The surface that the nanobody covered on its target, a DUF982 domain-containing protein from Mesorhizobium, centred on a helix bearing both nonpolar and charged side chains. It extended to a neighbouring acidic stretch and to segments near both ends of the chain.

Target sequence: MDYLHFFSPVRISRGQGHPVEEVDNVAEAMVFLRKWPTGRRGPVYQCALNCCAAALSGQMSAEEARKAFTGFARITRLLDDDMALPVAGENMADIYALRR

Starting nanobody sequence: EVQLVESGGRLVRTGGSLRLSCAASGRGVIIITMGWFRQAPGKEREVVAAIKAFSGRTWHADFVKGRFTISRDNAKNTVYLQMNSLKPEDTAVYYCAALVLSLDTAGVEDYWGQGTQVTVSS

In silico complex, binder last:
Amino acid sequence: MDYLHFFSPVRISRGQGHPVEEVDNVAEAMVFLRKWPTGRRGPVYQCALNCCAAALSGQMSAEEARKAFTGFARITRLLDDDMALPVAGENMADIYALRR
Amino acid sequence: EVQLVESGGRLVRTGGSLRLSCAASGRGVIIITMGWFRQAPGKEREVVAAIKAFSGRTWHADFVKGRFTISRDNAKNTVYLQMNSLKPEDTAVYYCAALVLSLDTAGVEDYWGQGTQVTVSS
Repeated sequence: MDYLHFFSPVRISRGQGHPVEEVDNVAEAMVFLRKWPTGRRGPVYQCALNCCAAALSGQMSAEEARKAFTGFARITRLLDDDMALPVAGENMADIYALRR
Repeated sequence: EVQLVESGGRLVRTGGSLRLSCAASGRGVIIITMGWFRQAPGKEREVVAAIKAFSGRTWHADFVKGRFTISRDNAKNTVYLQMNSLKPEDTAVYYCAALVLSLDTAGVEDYWGQGTQVTVSS
């Protein structure tokens, strides 16, 4: 598990009214990618997914996967531009929406 | 595969306190988030609180802030819900839930306990 940890979280902003989310490791990044809309899964998405999968199997470092995931977040305009923003707790919609 | 076992639900008086426990067990998964949901008779299931397994960051619904606290024992893969200042409207079946990543399939799965009844009397 520790081999999956990012040195620093990837900070995700979904827009106004949504708390900034922190993605702390490869497994959380994978969950984020698996919830991404199927119609918006282009080459950058696929690269991030493949890199995170490789890191899960130990074939790639967590930091290399973080770089790919960050690239995906940048292209899809999810990165939080203010790196010092206060971080709210996790949005429970992740559990509920994923199931339902 | 993951199994979630809740315990601790019972009848308590208004103003009382109660602690729910949920033990998670299973192999081949990474637990991402655990949480508590509740469902009162005639109402939809609603989220109460959640905790991220890795960072320990928590979230509590507004209707329980200041009264309920979620926590986790990392060594035992167990989450708790400390419930204080209980009100009759807190009466519900409380469910433990876990969001996991399956290492076999890399698929995202959620698991639910069978629920534990909490009843708050006037």

All structures and outcomes described here were computational predictions, untested by experiment. Residues were numbered sequentially along each chain, not by an antibody scheme. Each mutant was made from, and compared with, the best sequence so far, called the working design.

The binder with I32L/L101I was predicted to bind far less avidly than the starting design. Binder I32, in CDR1, had rested on target A27, E28 and V31, and L101, in CDR3, on target A27, M30, V31 and L56. The mutant could not be placed reliably. Both mutations changed branching without changing size, suggesting that shape mattered, although their effects were not separated.

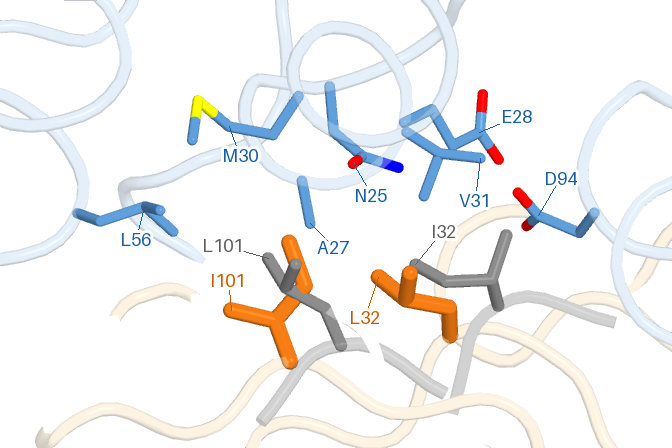
I32L/L101I near target A27, V31 and L56, with old side chains in gray, new ones in orange and target residues in blue. In every panel, a dashed line is a polar contact in that particular model; the text follows the consensus of the predictions, so the two can differ.

With I30W present, the binder's hold was expected to loosen greatly. In CDR1, I30 had lain against target M1 and A27, whereas tryptophan gave no dependable complex, perhaps because its rings were too large for the site.

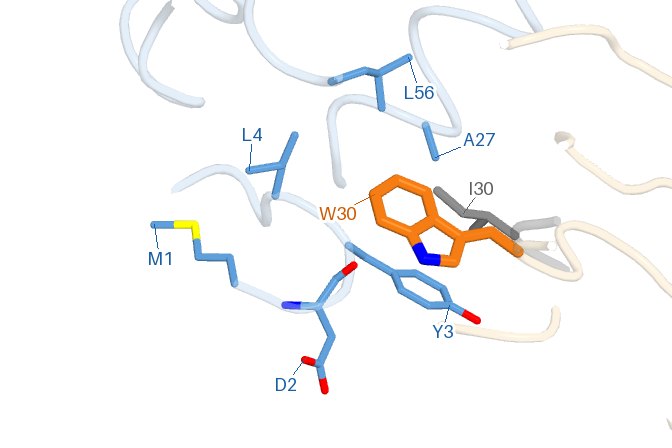
I30W beside target M1, Y3 and A27.

In the model, V108L appeared strongly unfavorable to binding. This CDR3 valine had met the target helix at V31 and R34. Leucine left the binding mode uncertain, suggesting little room for a longer side chain.

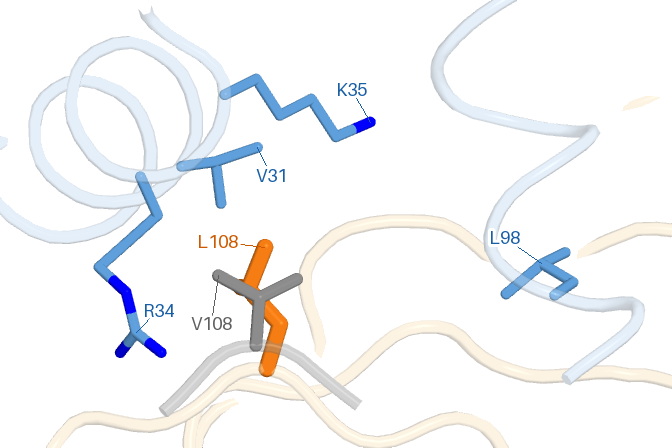
V108L with target V31, R34 and K35.

Next came K52Y/T105W, which greatly worsened predicted binding. K52, in CDR2, had formed salt bridges with target D24 and E28 and a hydrogen bond to the E22 backbone, while T105, in CDR3, only grazed target R34. No credible arrangement emerged. Losing the positive charge was a plausible cause, but the tryptophan could also have contributed.

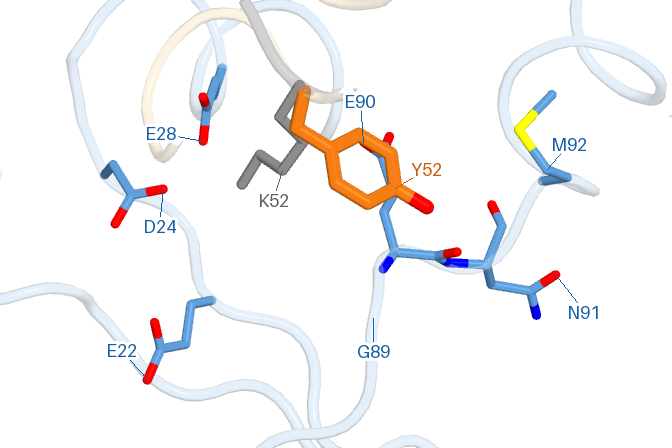
K52Y, overlaid on the working design's pose, near target E22, D24 and E28.

Much weaker binding was computed for L101W. The leucine had occupied a nonpolar patch formed by target A27, M30, V31 and L56, and the mutant had no well-defined placement. Hydrophobicity alone was apparently insufficient there.

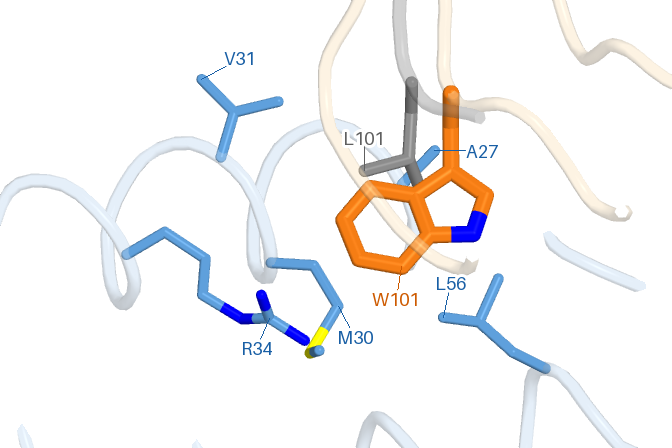
L101W among target A27, M30, V31 and L56.

Against the working design, the computed outcome of M34F/D110S was essentially flat. Neither side chain at binder position 34, in CDR1, touched the target consistently. In CDR3, D110 gave up its salt bridge to target R99, and serine merely brushed target L98 and R100. Binder F54 lost contact with target D24, while binder T33 and V47 gained contacts with target D94 and I95, respectively, possibly offsetting the losses. The pair was not retained.

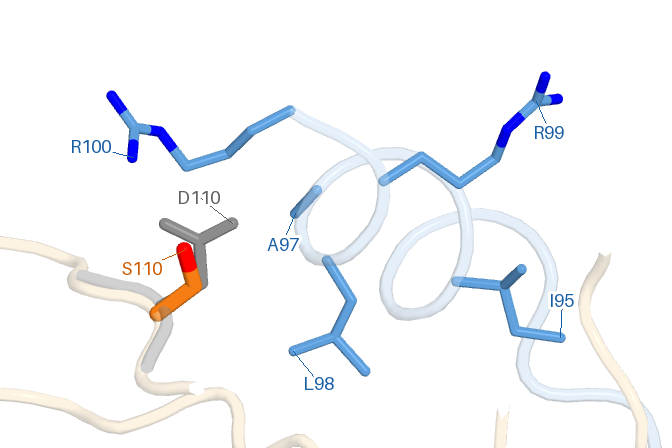
D110S near target L98, R99 and R100.

The binder with K52R was predicted to bind less avidly than the working design. Arginine preserved the charge that had paired with target D24 and E28, yet the complex could not be modelled with confidence. Its longer side chain and broader tip may have fitted the acidic site less well.

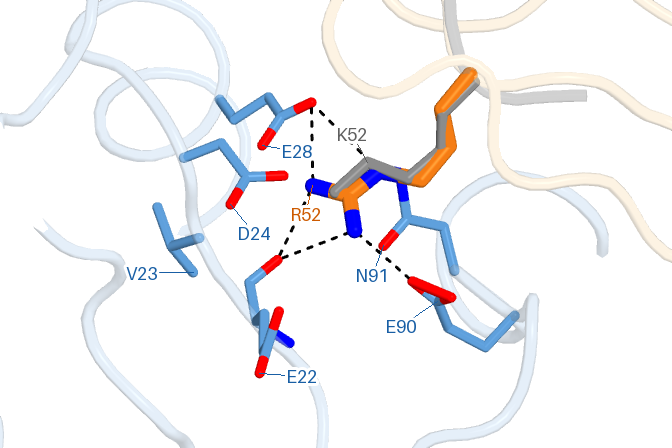
K52R beside target E22, D24 and E28.

With F54Y/L99I present, the binder's hold was expected to tighten, and this mutant replaced the start as the working design. In CDR2, Y54 kept the ring's contacts with target H5 and D24, reached target Y3 and added a hydrogen bond to H5. In CDR3, L99 had only skimmed target V31 and L98, whereas I99 nestled against target K35, D94, I95 and L98. The binder shifted, bringing its I30 and the backbone of I31 to target Y3 and drawing its L101 off target V31. Neither mutation could be credited alone.

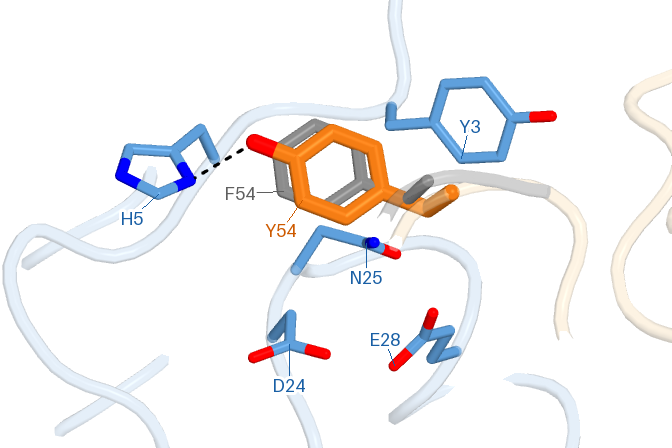
F54Y with target Y3, H5 and D24.

When modelled in the working design, M34V/Y54H appeared unfavorable to binding. Binder position 34 remained in marginal contact with target I95. H54 still lay against target Y3 and H5, but lost D24 and hydrogen-bonded to target N25 instead of H5. Among other changes, the salt bridge from binder D110 to target K35 disappeared. The smaller ring may have covered the site less well, although its effect was not isolated.

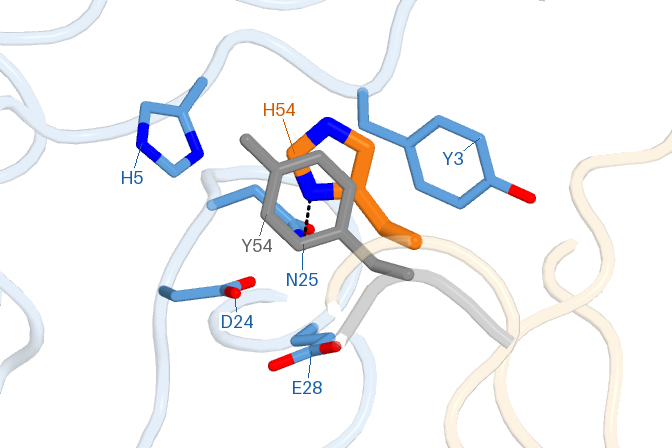
Y54H near target Y3, H5, D24 and N25.

L101G followed, and greatly worsened predicted binding. Glycine removed the side chain that had covered target A27, M30 and L56, and no reliable complex was obtained. Both lost nonpolar burial and a more flexible CDR3 could have contributed.

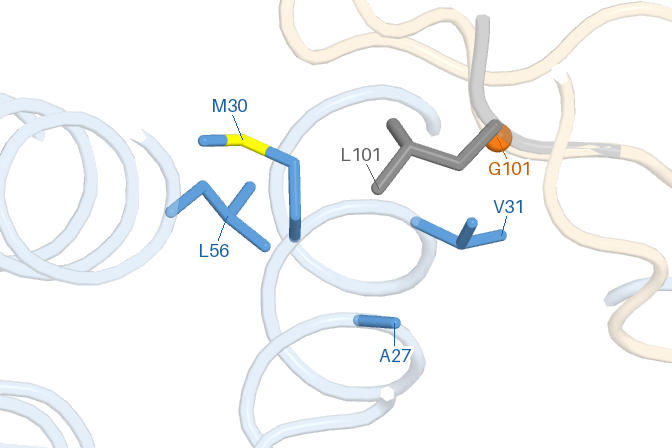
L101G, overlaid on the working design's pose, near target A27, M30 and L56.

Weaker binding was computed for V108I. Isoleucine retained the contacts with target V31 and R34 and also reached K35. However, the binder moved, and target K35 lost both its packing with binder I99 and its salt bridge with D110. Even one extra carbon seemed enough to disturb the neighbours.

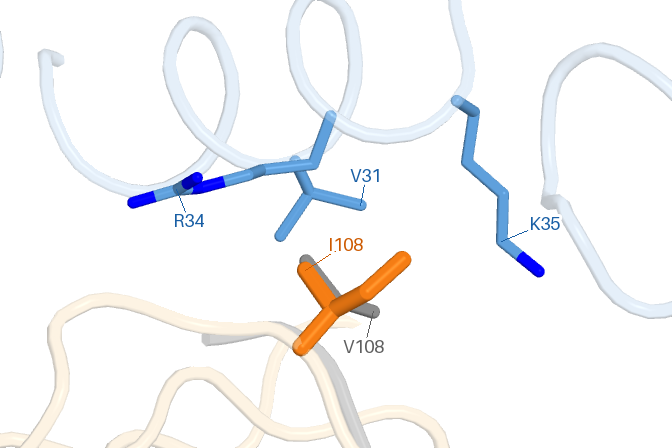
V108I beside target V31, R34 and K35.

Against the working design, the computed outcome of K52Y alone was strongly negative. By this stage the lysine paired with target E21 and D94 and lay against target M92, whereas the tyrosine mutant found no convincing position. The penalty therefore did not require T105W, and probably reflected a bulky neutral ring replacing a slender cation among acidic groups.

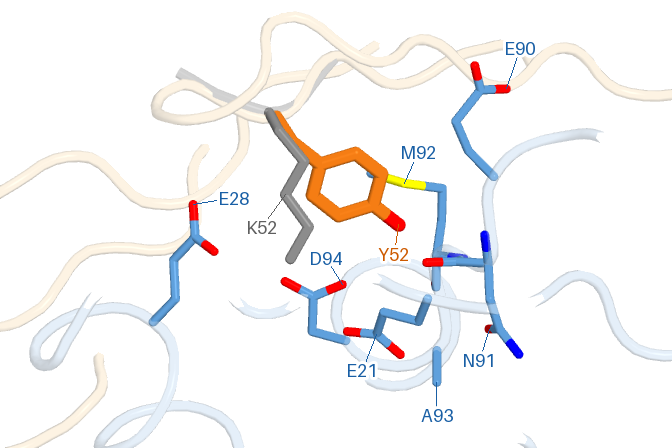
K52Y, overlaid on the working design's pose, near target E21, M92 and D94.

The binder with I32L alone was predicted to bind far less avidly than the working design. Isoleucine had still rested on target A27, E28 and V31, and its isomer yielded no trustworthy interface. This face of the helix appeared to favor a side chain branched close to the backbone.

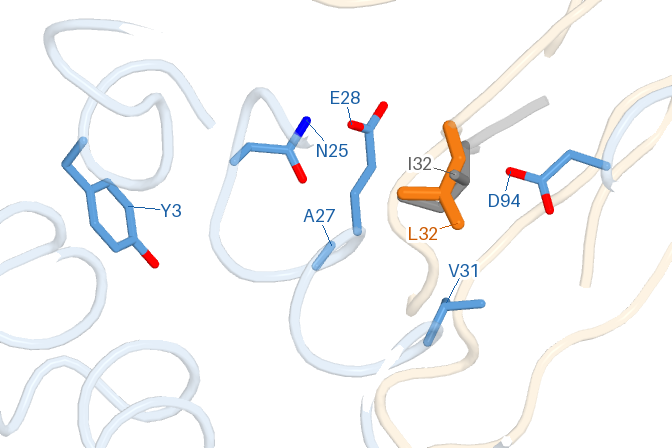
I32L with target A27, E28 and V31.

With L101F present, the binder's hold was expected to loosen. Phenylalanine kept contact with target M30 and L56 but lost A27, and binder L103 parted from target M1. A flat ring presumably followed this patch less closely than leucine did.

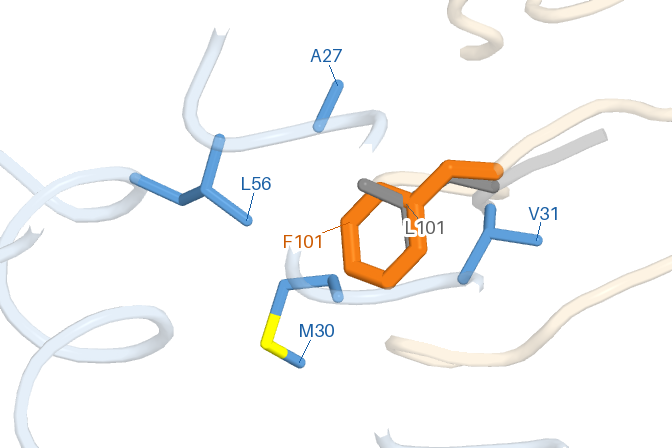
L101F among target A27, M30, V31 and L56.

In the model, V108W appeared strongly unfavorable to binding. Valine's fit against target V31 and R34 gave way to an unresolved binding mode. Together with the leucine and isoleucine mutants, this pointed to a tight size limit.

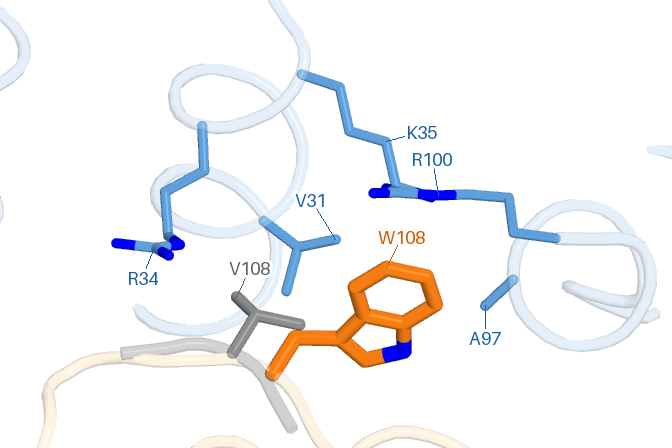
V108W near target V31, R34 and K35.

Next came A106Y, which improved predicted binding and entered the working design. This CDR3 alanine had scarcely reached target M30 and R34. Tyrosine extended onto target A53, L56 and S57, and its backbone hydrogen-bonded to target R34, while binder L101 regained target V31. The ring probably helped by covering surface that a methyl group left exposed.

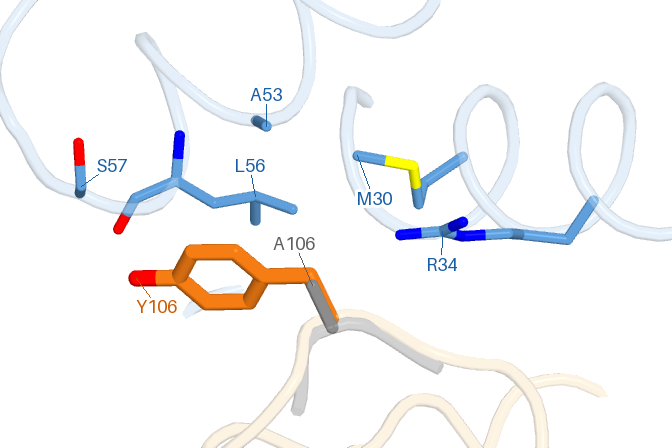
A106Y with target R34, A53, L56 and S57.

Essentially unaltered binding was computed for T58A, which was not kept. The CDR2 threonine had only grazed target E90 and M92, and alanine made no persistent contact, consistent with a peripheral position. Binder K52 exchanged its salt bridge to target D94 for one to E28 and a hydrogen bond to the target E22 backbone.

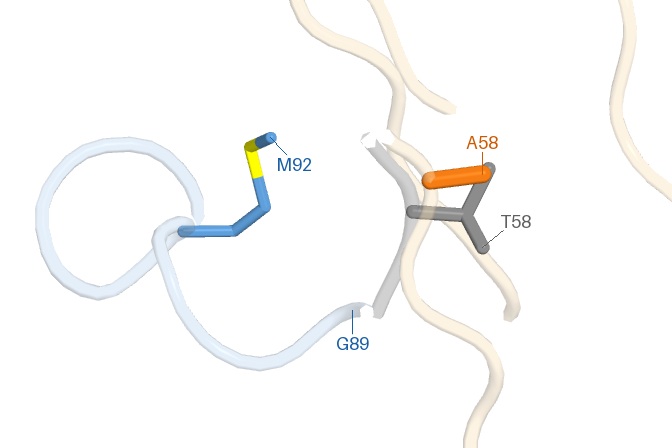
T58A beside target G89 and M92.

Against the working design, the computed outcome of I99E was positive, and the mutation was retained. Isoleucine had lain against target K35, D94, I95 and L98. Glutamate kept the L98 contact and formed a salt bridge with K35. The binder shifted, losing its T33 hydrogen bond to target D94 and its framework F37 contacts with target I95 and R99. Charge pairing plausibly outweighed these losses.

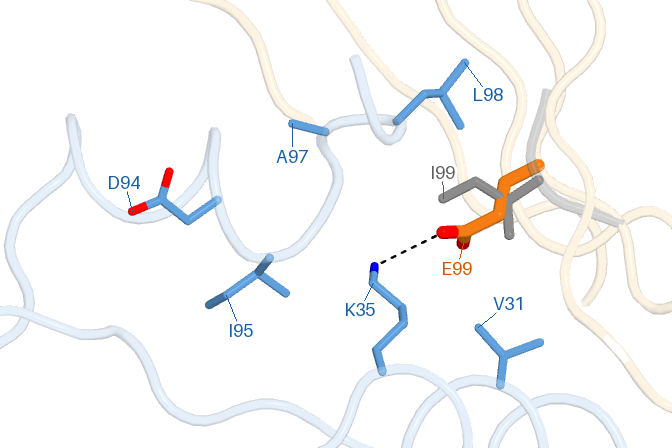
I99E near target K35, D94, I95 and L98.

The best design overall carried F54Y/L99E/A106Y relative to the start and was predicted to bind far better, with a confidently modelled interface.

Final nanobody sequence: EVQLVESGGRLVRTGGSLRLSCAASGRGVIIITMGWFRQAPGKEREVVAAIKAYSGRTWHADFVKGRFTISRDNAKNTVYLQMNSLKPEDTAVYYCAAEVLSLDTYGVEDYWGQGTQVTVSS

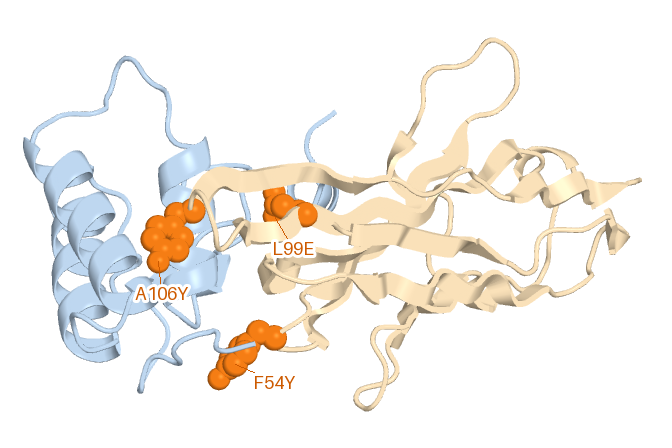
The whole final complex, with the target in pale blue, the binder in pale orange and the side chains that differ from the start as orange spheres.

Taken together, the predictions favored a closely fitted aliphatic core of binder I30, I32, L101 and V108 over the target helix from A27 to R34. Around it they favored tyrosine at binder position 106, reaching target A53 and L56, and glutamate at 99, opposite target K35. Tyrosine at binder position 54 suited target Y3, H5 and D24, although it was never tested alone. Lysine was preferred at binder position 52, but its partners varied and it finally lay against target Y96, so no single salt bridge explained that preference. Binder T33, F37, W59 and D110 completed the interface along the target's C-terminal segment. The changes to avoid, according to the predictions, were tryptophan at binder position 30, altered branching at 32, arginine or tyrosine at 52, glycine or an aromatic ring at 101, and side chains larger than valine at 108.